Scientist: The target is a bacterial HTH merR-type domain-containing protein, with this sequence: MKPKIKISESDPVYAIGIVSQLLQMPEWTLRALEKEGLVAPKRKFKKIRFYSMKDIKRLEYIHYLMDEKGVNISGVKVILEMEE

The binder is a nanobody, and the starting design reads: EVQLVESGGGLVQPGGSLRLSCAASGFTFSSRFMSWVRQAPGKGLEWIGRISNSGSTDYNPSLKSLVTISRDNSKNTLYLQMNSLRAEDTATYYCAKETNNDDDSPDPMAGLFYWGQGTTVTVSS

In silico complex, binder last:
């Protein structure tokens, strides 16, 4: 029997430092986006932020909308709501 | 690839002045708002201010009297002029590229995805 990764896209298993490295996005930017309500990581252990793969893909999309398409925070919120 | 390289840091005496530069490449500099941010040793980040693509500035109220942000679009260069420096202005200073020109966020850090390596300013007698 071989080991198999059992992680769903909704499992909050990526600490903020890992997410920052994967997305090449500063941790304080990640914190600011959470404060704006655009992403909602879970708190585990001593209040450490943990993100899911779904959160990471959402952050990637947020970056695209803001940086490439020039969409402001309010517009990003509307777009994400419409796509849910 | 977005690249931001700060320079001009160093040791300065209290009351002195210093101008920092940020060389930008990998994006259309003239079309983007730019920011300066600083981090004092052992402290959190403090947003200093921003400058629009047309040169309009907006500053952190606590720093407004100490700083002037300017840009030279022909040289792809952002500047931070600091005057009347104090020991508490000792920090690493970063320039950052804004994500859009019409950010309605109350947190100016929300749109700062690209930062330079920083340049260190030490204010000491």
């Amino acid at each position: 029997m071989k080991p198999k990764i059992k992680i769903s896209e909704s499992d909050p298993v990526y600490a903020i430092g890992i997410v920052s490295q994967l997305l090449q996005m500063p941790e304080w930017t990640l914190r600011a986006l959470e404060k704006e309500g655009l992403v909602a990581p879970k708190r585990k252990f001593k209040k450490i932020r943990f993100y899911s793969m779904k959160d990471i893909k959402r952050l990637e999309y947020i970056h695209y909308l803001m940086d490439e398409k020039g969409v402001n925070i309010s517009g990003v919120k509307v777009i994400l709501e419409m796509e849910e | 690839e977005v690249q931001l390289v700060e320079s001009g840091g160093g040791l300065v005496q209290p009351g002195g002045s210093l101008r920092l530069s940020c060389a930008a490449s990998g994006f259309t500099f003239s079309s983007r708002f730019m920011s300066w941010v600083r981090q004092a040793p052992g402290k959190g980040l403090e947003w200093i201010g921003r400058i629009s693509n047309s040169g309009s500035t907006d500053y952190n109220p606590s720093l407004k009297s100490l700083v002037t942000i300017s840009r030279d679009n022909s040289k792809n260069t952002l500047y931070l002029q600091m005057n009347s420096l104090r020991a508490e202005d000792t920090a690493t200073y970063y320039c950052a590229k804004e994500t859009n020109n019409d950010d309605d966020s109350p947190d100016p850090m929300a749109g700062l995805f690209y930062w330079g390596q920083g340049t260190t300013v030490t204010v000491s007698s």

How does it sit on the target?

Colleague: It has no reliably predicted position. All the complexes here are computer models, and the binding outcomes are predicted from them rather than measured. Residues are numbered sequentially along each chain, without an antibody numbering scheme. Each mutant is made from, and compared with, the best sequence so far, called the working design.

Scientist: What does Arg32Ser do in the binder's CDR1 loop?

Colleague: It ranks worse than the start. A long, positively charged side chain becomes a small polar one, but neither version has a dependable placement, so no lost contact can be identified.

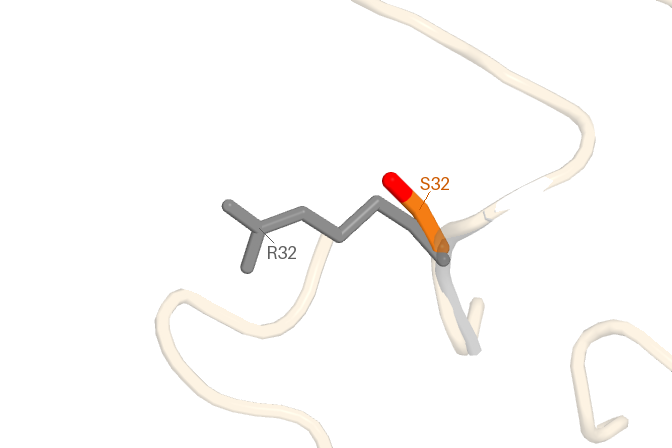
Close-up of Arg32Ser, old side chain gray and new orange, with no target residue (blue in other close-ups) near enough to draw. These views use one predicted model apiece and draw its polar contacts as dashes; the text counts only contacts that most of the models share.

Scientist: What about Asp103Ile, Leu112Tyr and Tyr114Ala together in CDR3?

Colleague: The modelled interaction gets weaker. These replacements remove a negative charge, add an aromatic ring and take another away. The binder's position remains uncertain, and their separate effects are unknown.

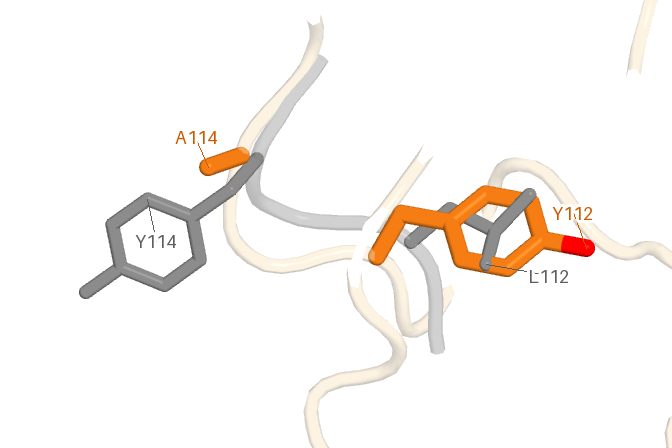
Leu112Tyr and Tyr114Ala, with no target residue close enough to show.

Scientist: And Pro106Val, Asp107Thr and Tyr114Glu, in the same loop?

Colleague: That combination is predicted to be deleterious. It lifts proline's constraint on the backbone and relocates an acidic group, but gives no trustworthy interface to explain the decline.

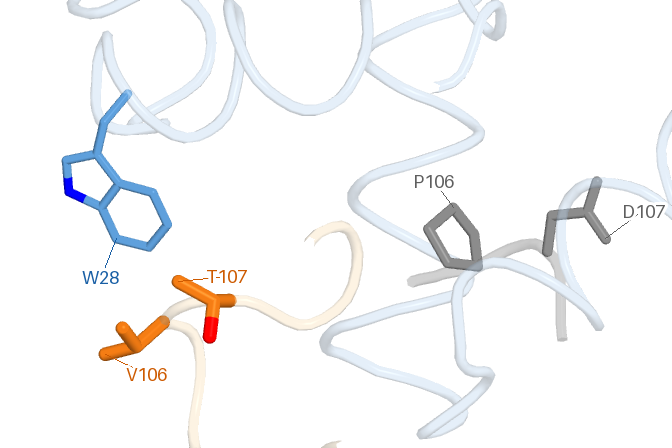
Asp107Thr and Pro106Val, shown with the target's Trp28.

Scientist: How does Pro106Glu fare on its own?

Colleague: It ranks worse. Glutamate adds charge and backbone freedom, though with the complex still unresolved, I can't say whether either matters.

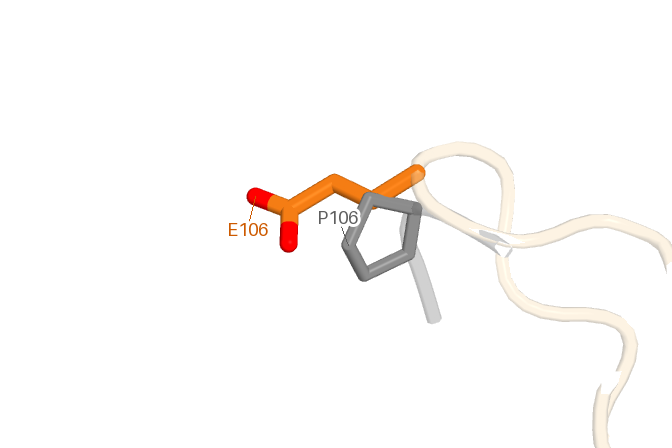
Pro106Glu, with no target residue within drawing distance.

Scientist: Suppose CDR3 takes Thr99Asn, Asp102Gly and Phe113Ile.

Colleague: Predicted binding weakens. The loop gains an amide and a flexible glycine and loses an aromatic ring, without settling anywhere definite on the target.

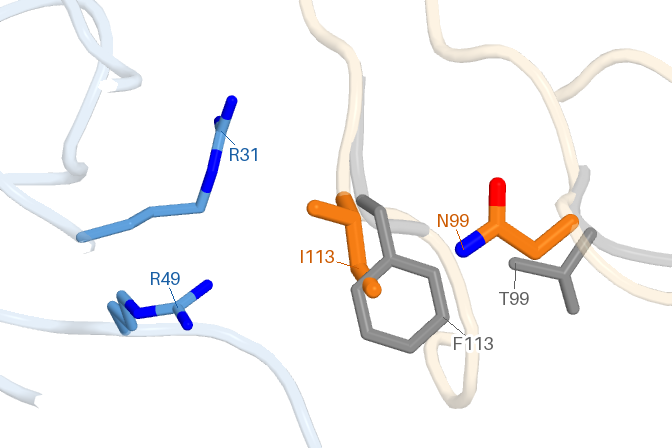
Phe113Ile and Thr99Asn, shown with target residues Arg31 and Arg49.

Scientist: What happens with Ser105Asp?

Colleague: This replacement is predicted to be deleterious, so the start remains the working design. It adds a negative charge to an already acidic stretch of CDR3, but there are no reliable contacts to interpret.

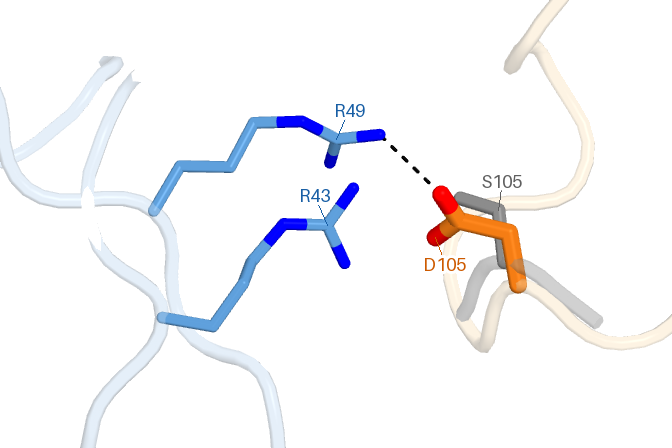
Ser105Asp, shown with the target's Arg43 and Arg49.

Scientist: How about Glu98Asp, Pro106Glu and Met109Ile, also in CDR3?

Colleague: The modelled interaction gets far stronger, and this mutant becomes the working design. The binder now has a defined position. Its Ile109 rests against the target's Trp28 and Ala32, the backbone of its Glu106 hydrogen-bonds to target Glu36, and its Asp98 just grazes target Asp67.

Isoleucine is branched and less flexible than methionine, which may suit that nonpolar patch of helix. Still, no single replacement can take the credit. Pro106Glu ranks worse alone, so any benefit from it presumably depends on its companions.

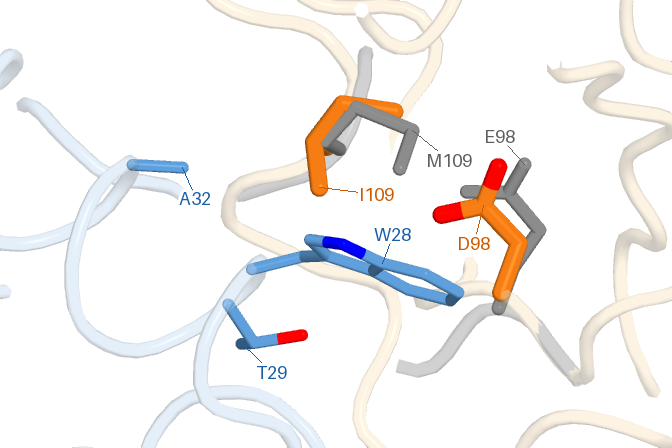
Met109Ile and Glu98Asp, with target residues Trp28, Thr29 and Ala32.

Scientist: From there, what do Ile109Tyr, Gly111Ile and Phe113Tyr do?

Colleague: The mutant ranks far worse and loses its defined position. In the working design, binder Gly111 brushes target Met66, while binder Phe113 nestles among the target's Met25, Thr29, His63, Met66 and Asp67. Enlarging both residues along with Ile109 may crowd a close fit, and the tyrosines bring hydroxyl groups that would need partners if buried.

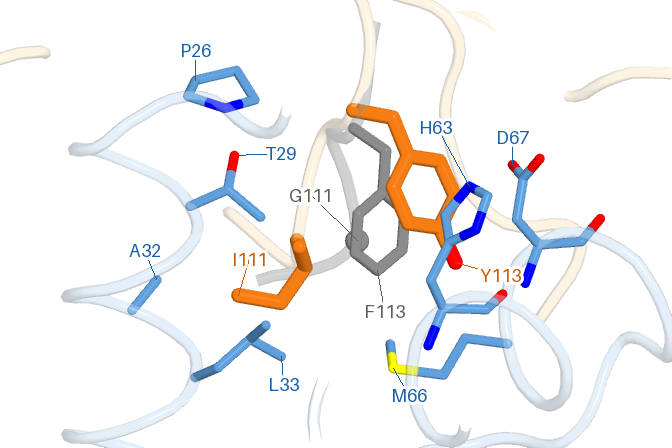
Phe113Tyr and Gly111Ile among target residues including Thr29, His63, Met66 and Asp67.

Scientist: What is the effect of Tyr114Arg alone?

Colleague: It is predicted to be strongly deleterious. The binder's tyrosine hydrogen-bonds to target His63, whereas arginine lies against target Asp67 instead. Elsewhere, binder Arg32 loses its salt bridge to Asp67, and binder Asn101 loses its contacts with target Gly70 and Asn72.

New contacts, including a hydrogen bond from Arg32 to the backbone of target Met66, apparently don't compensate. A positive charge near an aspartate sounds attractive, but here it seems to upset an existing polar network.

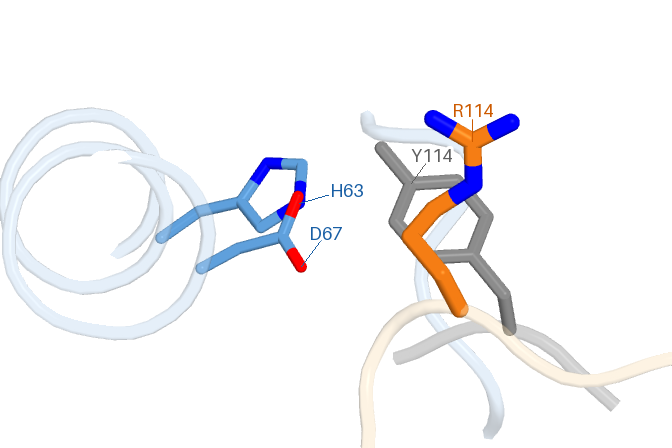
Tyr114Arg, shown with the target's His63 and Asp67.

Scientist: And Ala110Asn, a little earlier in CDR3?

Colleague: The modelled interaction gets much weaker. The binder's alanine sits against target Ala32, and with asparagine the binder can no longer be placed reliably. That spot probably suits a methyl group and offers little room or hydrogen bonding for an amide.

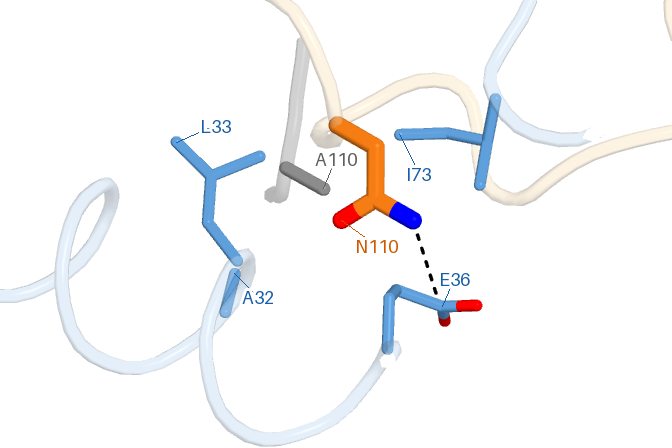
Ala110Asn, with target residues Ala32, Leu33, Glu36 and Ile73.

Scientist: Where does a mutant with Asp107Glu, Ile109Phe and Phe113Ile rank?

Colleague: Far below the working design, and its placement is uncertain. Before the change, binder Asp107 touches target Ala32 and Lys35 and bonds through its backbone to target Glu36, while binder Ile109 and Phe113 supply nonpolar contacts. Each replacement preserves charge or hydrophobic character, which suggests that size and shape matter at one or more of these positions.

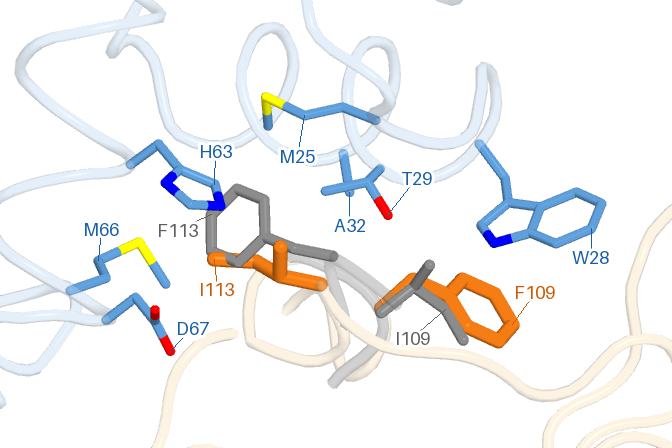
Phe113Ile and Ile109Phe, with target residues including Met25, Trp28, Ala32 and Met66.

Scientist: What does Asp102Asn do?

Colleague: It is predicted to be beneficial and joins the working design. The aspartate has no consistent target contact, and asparagine only skims target Met66, so contacts hardly explain the gain. Removing one charge from three consecutive aspartates might ease repulsion within CDR3 while preserving side-chain size.

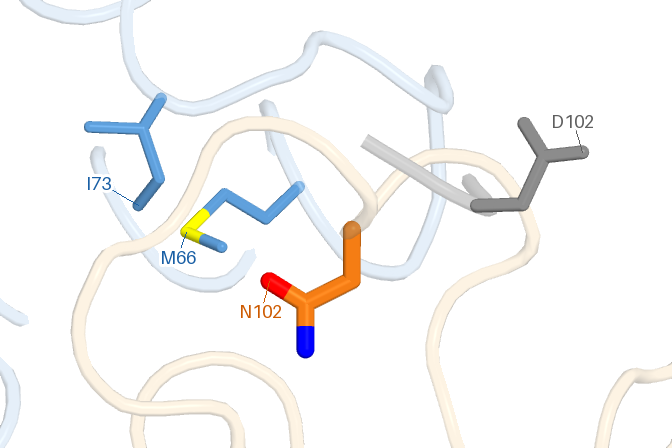
Asp102Asn, shown with the target's Met66 and Ile73.

Scientist: How do Thr99Asn, Asp104Ser and Phe113Ile fare on that background?

Colleague: The modelled interaction becomes far weaker. Binder Asp104 lies against target Asn72 and Ile73, hydrogen-bonding to Asn72, Ser74 and the backbone of Ile73 and Ser74. Serine holds none of these contacts. Binder Ile113 keeps target Met25, His63 and Met66 but loses Thr29 and Asp67, while position 99 touches Met66 either way.

The binder's Glu106 also leaves target Glu36 for Ile73 and Ser74, as though filling the vacated carboxylate site. Losing Asp104 is a plausible cause of the drop, but this mutant doesn't isolate it.

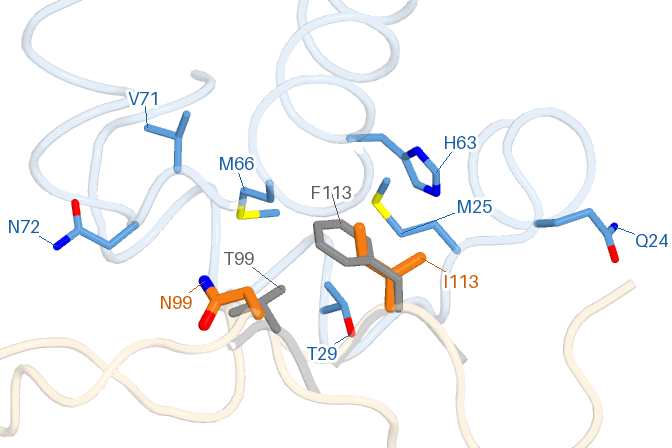
Phe113Ile and Thr99Asn, with target residues including Met25, Thr29, His63 and Met66.

Scientist: What about Asn101Gln, which lengthens the side chain by one carbon?

Colleague: It ranks worse. Both amides touch target Asn72, but only asparagine hydrogen-bonds to the backbone of Gly70 in that target loop. Binder Asp104 also stops resting against target Ile73. The extra length probably puts the amide out of register with its partner.

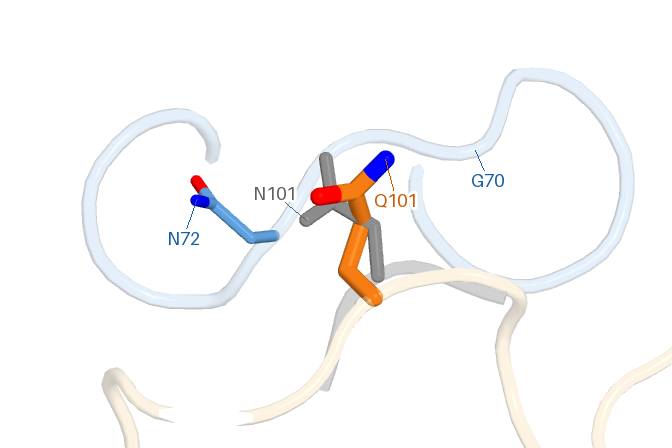
Asn101Gln, shown with the target's Gly70 and Asn72.

Scientist: And Arg32Gly combined with Asp104Gln and Phe113Met?

Colleague: That set is predicted to be highly deleterious, leaving no dependable arrangement of the complex. In the working design, binder Arg32 forms a salt bridge with target Asp67 and hydrogen-bonds to its backbone. Glycine has no side chain for that job. The carboxylate at 104 and the ring at 113 go too, so three interface regions change at once and the blame can't be divided.

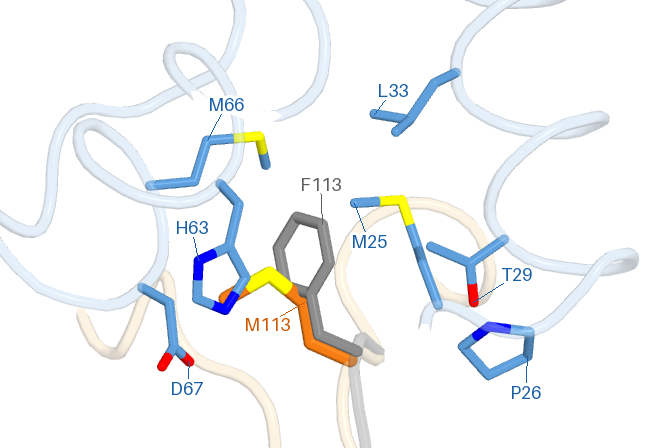
Phe113Met among target residues including Met25, Thr29, His63, Met66 and Asp67.

Scientist: What comes of Asp98Thr, Asn101Gln and Asn102Phe?

Colleague: Predicted binding gets weaker. Binder position 98 loses its faint contact with target Asp67, Gln101 touches target Gly70 without the hydrogen bond, and position 102 grazes target Asn72 instead of Met66. Binder Asp104 also loses its bonds to target Asn72 and the Ile73 backbone, although binder Glu106 and Asp107 gain contacts. This agrees with Asn101Gln alone and leaves the other two replacements hard to judge.

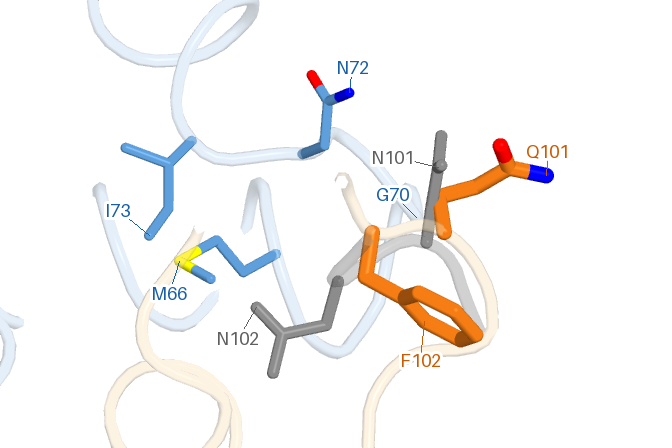
Asn101Gln and Asn102Phe, with target residues Met66, Gly70, Asn72 and Ile73.

Scientist: How about Arg32Asn, Asp104Gly and Leu112Trp?

Colleague: This mutant ranks far worse, with no clear placement. It removes the arginine that pairs with target Asp67 and the aspartate that engages target Asn72 through Ser74. Binder Leu112 bonds to target Thr29 through its backbone, which tryptophan could also do in principle, though its bulk may interfere. Any of the three could contribute.

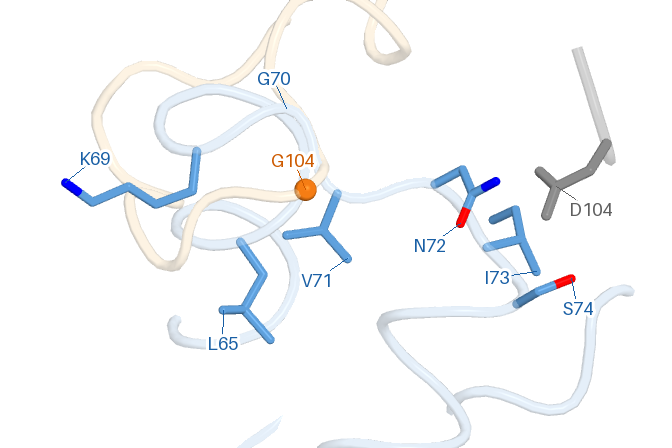
Asp104Gly, with target residues including Asn72, Ile73 and Ser74.

Scientist: Which design comes out best overall?

Colleague: The one carrying Glu98Asp, Asp102Asn, Pro106Glu and Met109Ile. It ranks far better than the start and has a confidently predicted interface. Its sequence is: EVQLVESGGGLVQPGGSLRLSCAASGFTFSSRFMSWVRQAPGKGLEWIGRISNSGSTDYNPSLKSLVTISRDNSKNTLYLQMNSLRAEDTATYYCAKDTNNNDDSEDPIAGLFYWGQGTTVTVSS

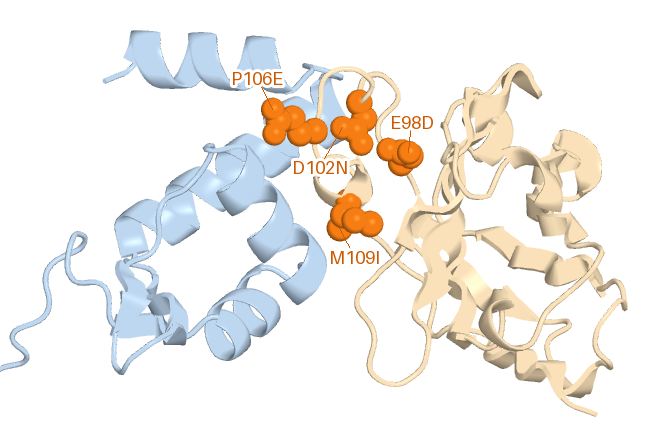
The whole final complex, target pale blue and binder pale orange, with side chains that differ from the start as orange spheres.

Scientist: So what does this target want from a binder?

Colleague: The predictions favor a CDR3 that fits nonpolar side chains closely against the target's helices. That means branched Ile109 against target Trp28 and Ala32, small Ala110 beside Ala32, and aromatic Phe113 among target Met25, Thr29, His63 and Met66. The binder's framework residues Leu45, Tyr94 and Trp115 also meet target Trp28, although no mutant tests them.

Around those, the favored polar groups have a particular reach. The binder's positive Arg32 and Lys97 pair with target Asp67, its Tyr114 bonds to target His63, its short Asn101 amide meets the backbone of target Gly70, and its acidic Asp104 engages target Asn72 through Ser74. The binder's backbone adds bonds from 106 and 107 to target Glu36, and from 112 to target Thr29. At binder position 102, neutral asparagine is preferred to aspartate.

The clearest things to avoid, judging by single replacements in the binder, are arginine at 114, asparagine at 110 and the longer glutamine at 101. The predictions also disfavor aromatic bulk at 109 and replacing Arg32, Asp104 or Phe113, though at this interface that evidence comes only from combined replacements.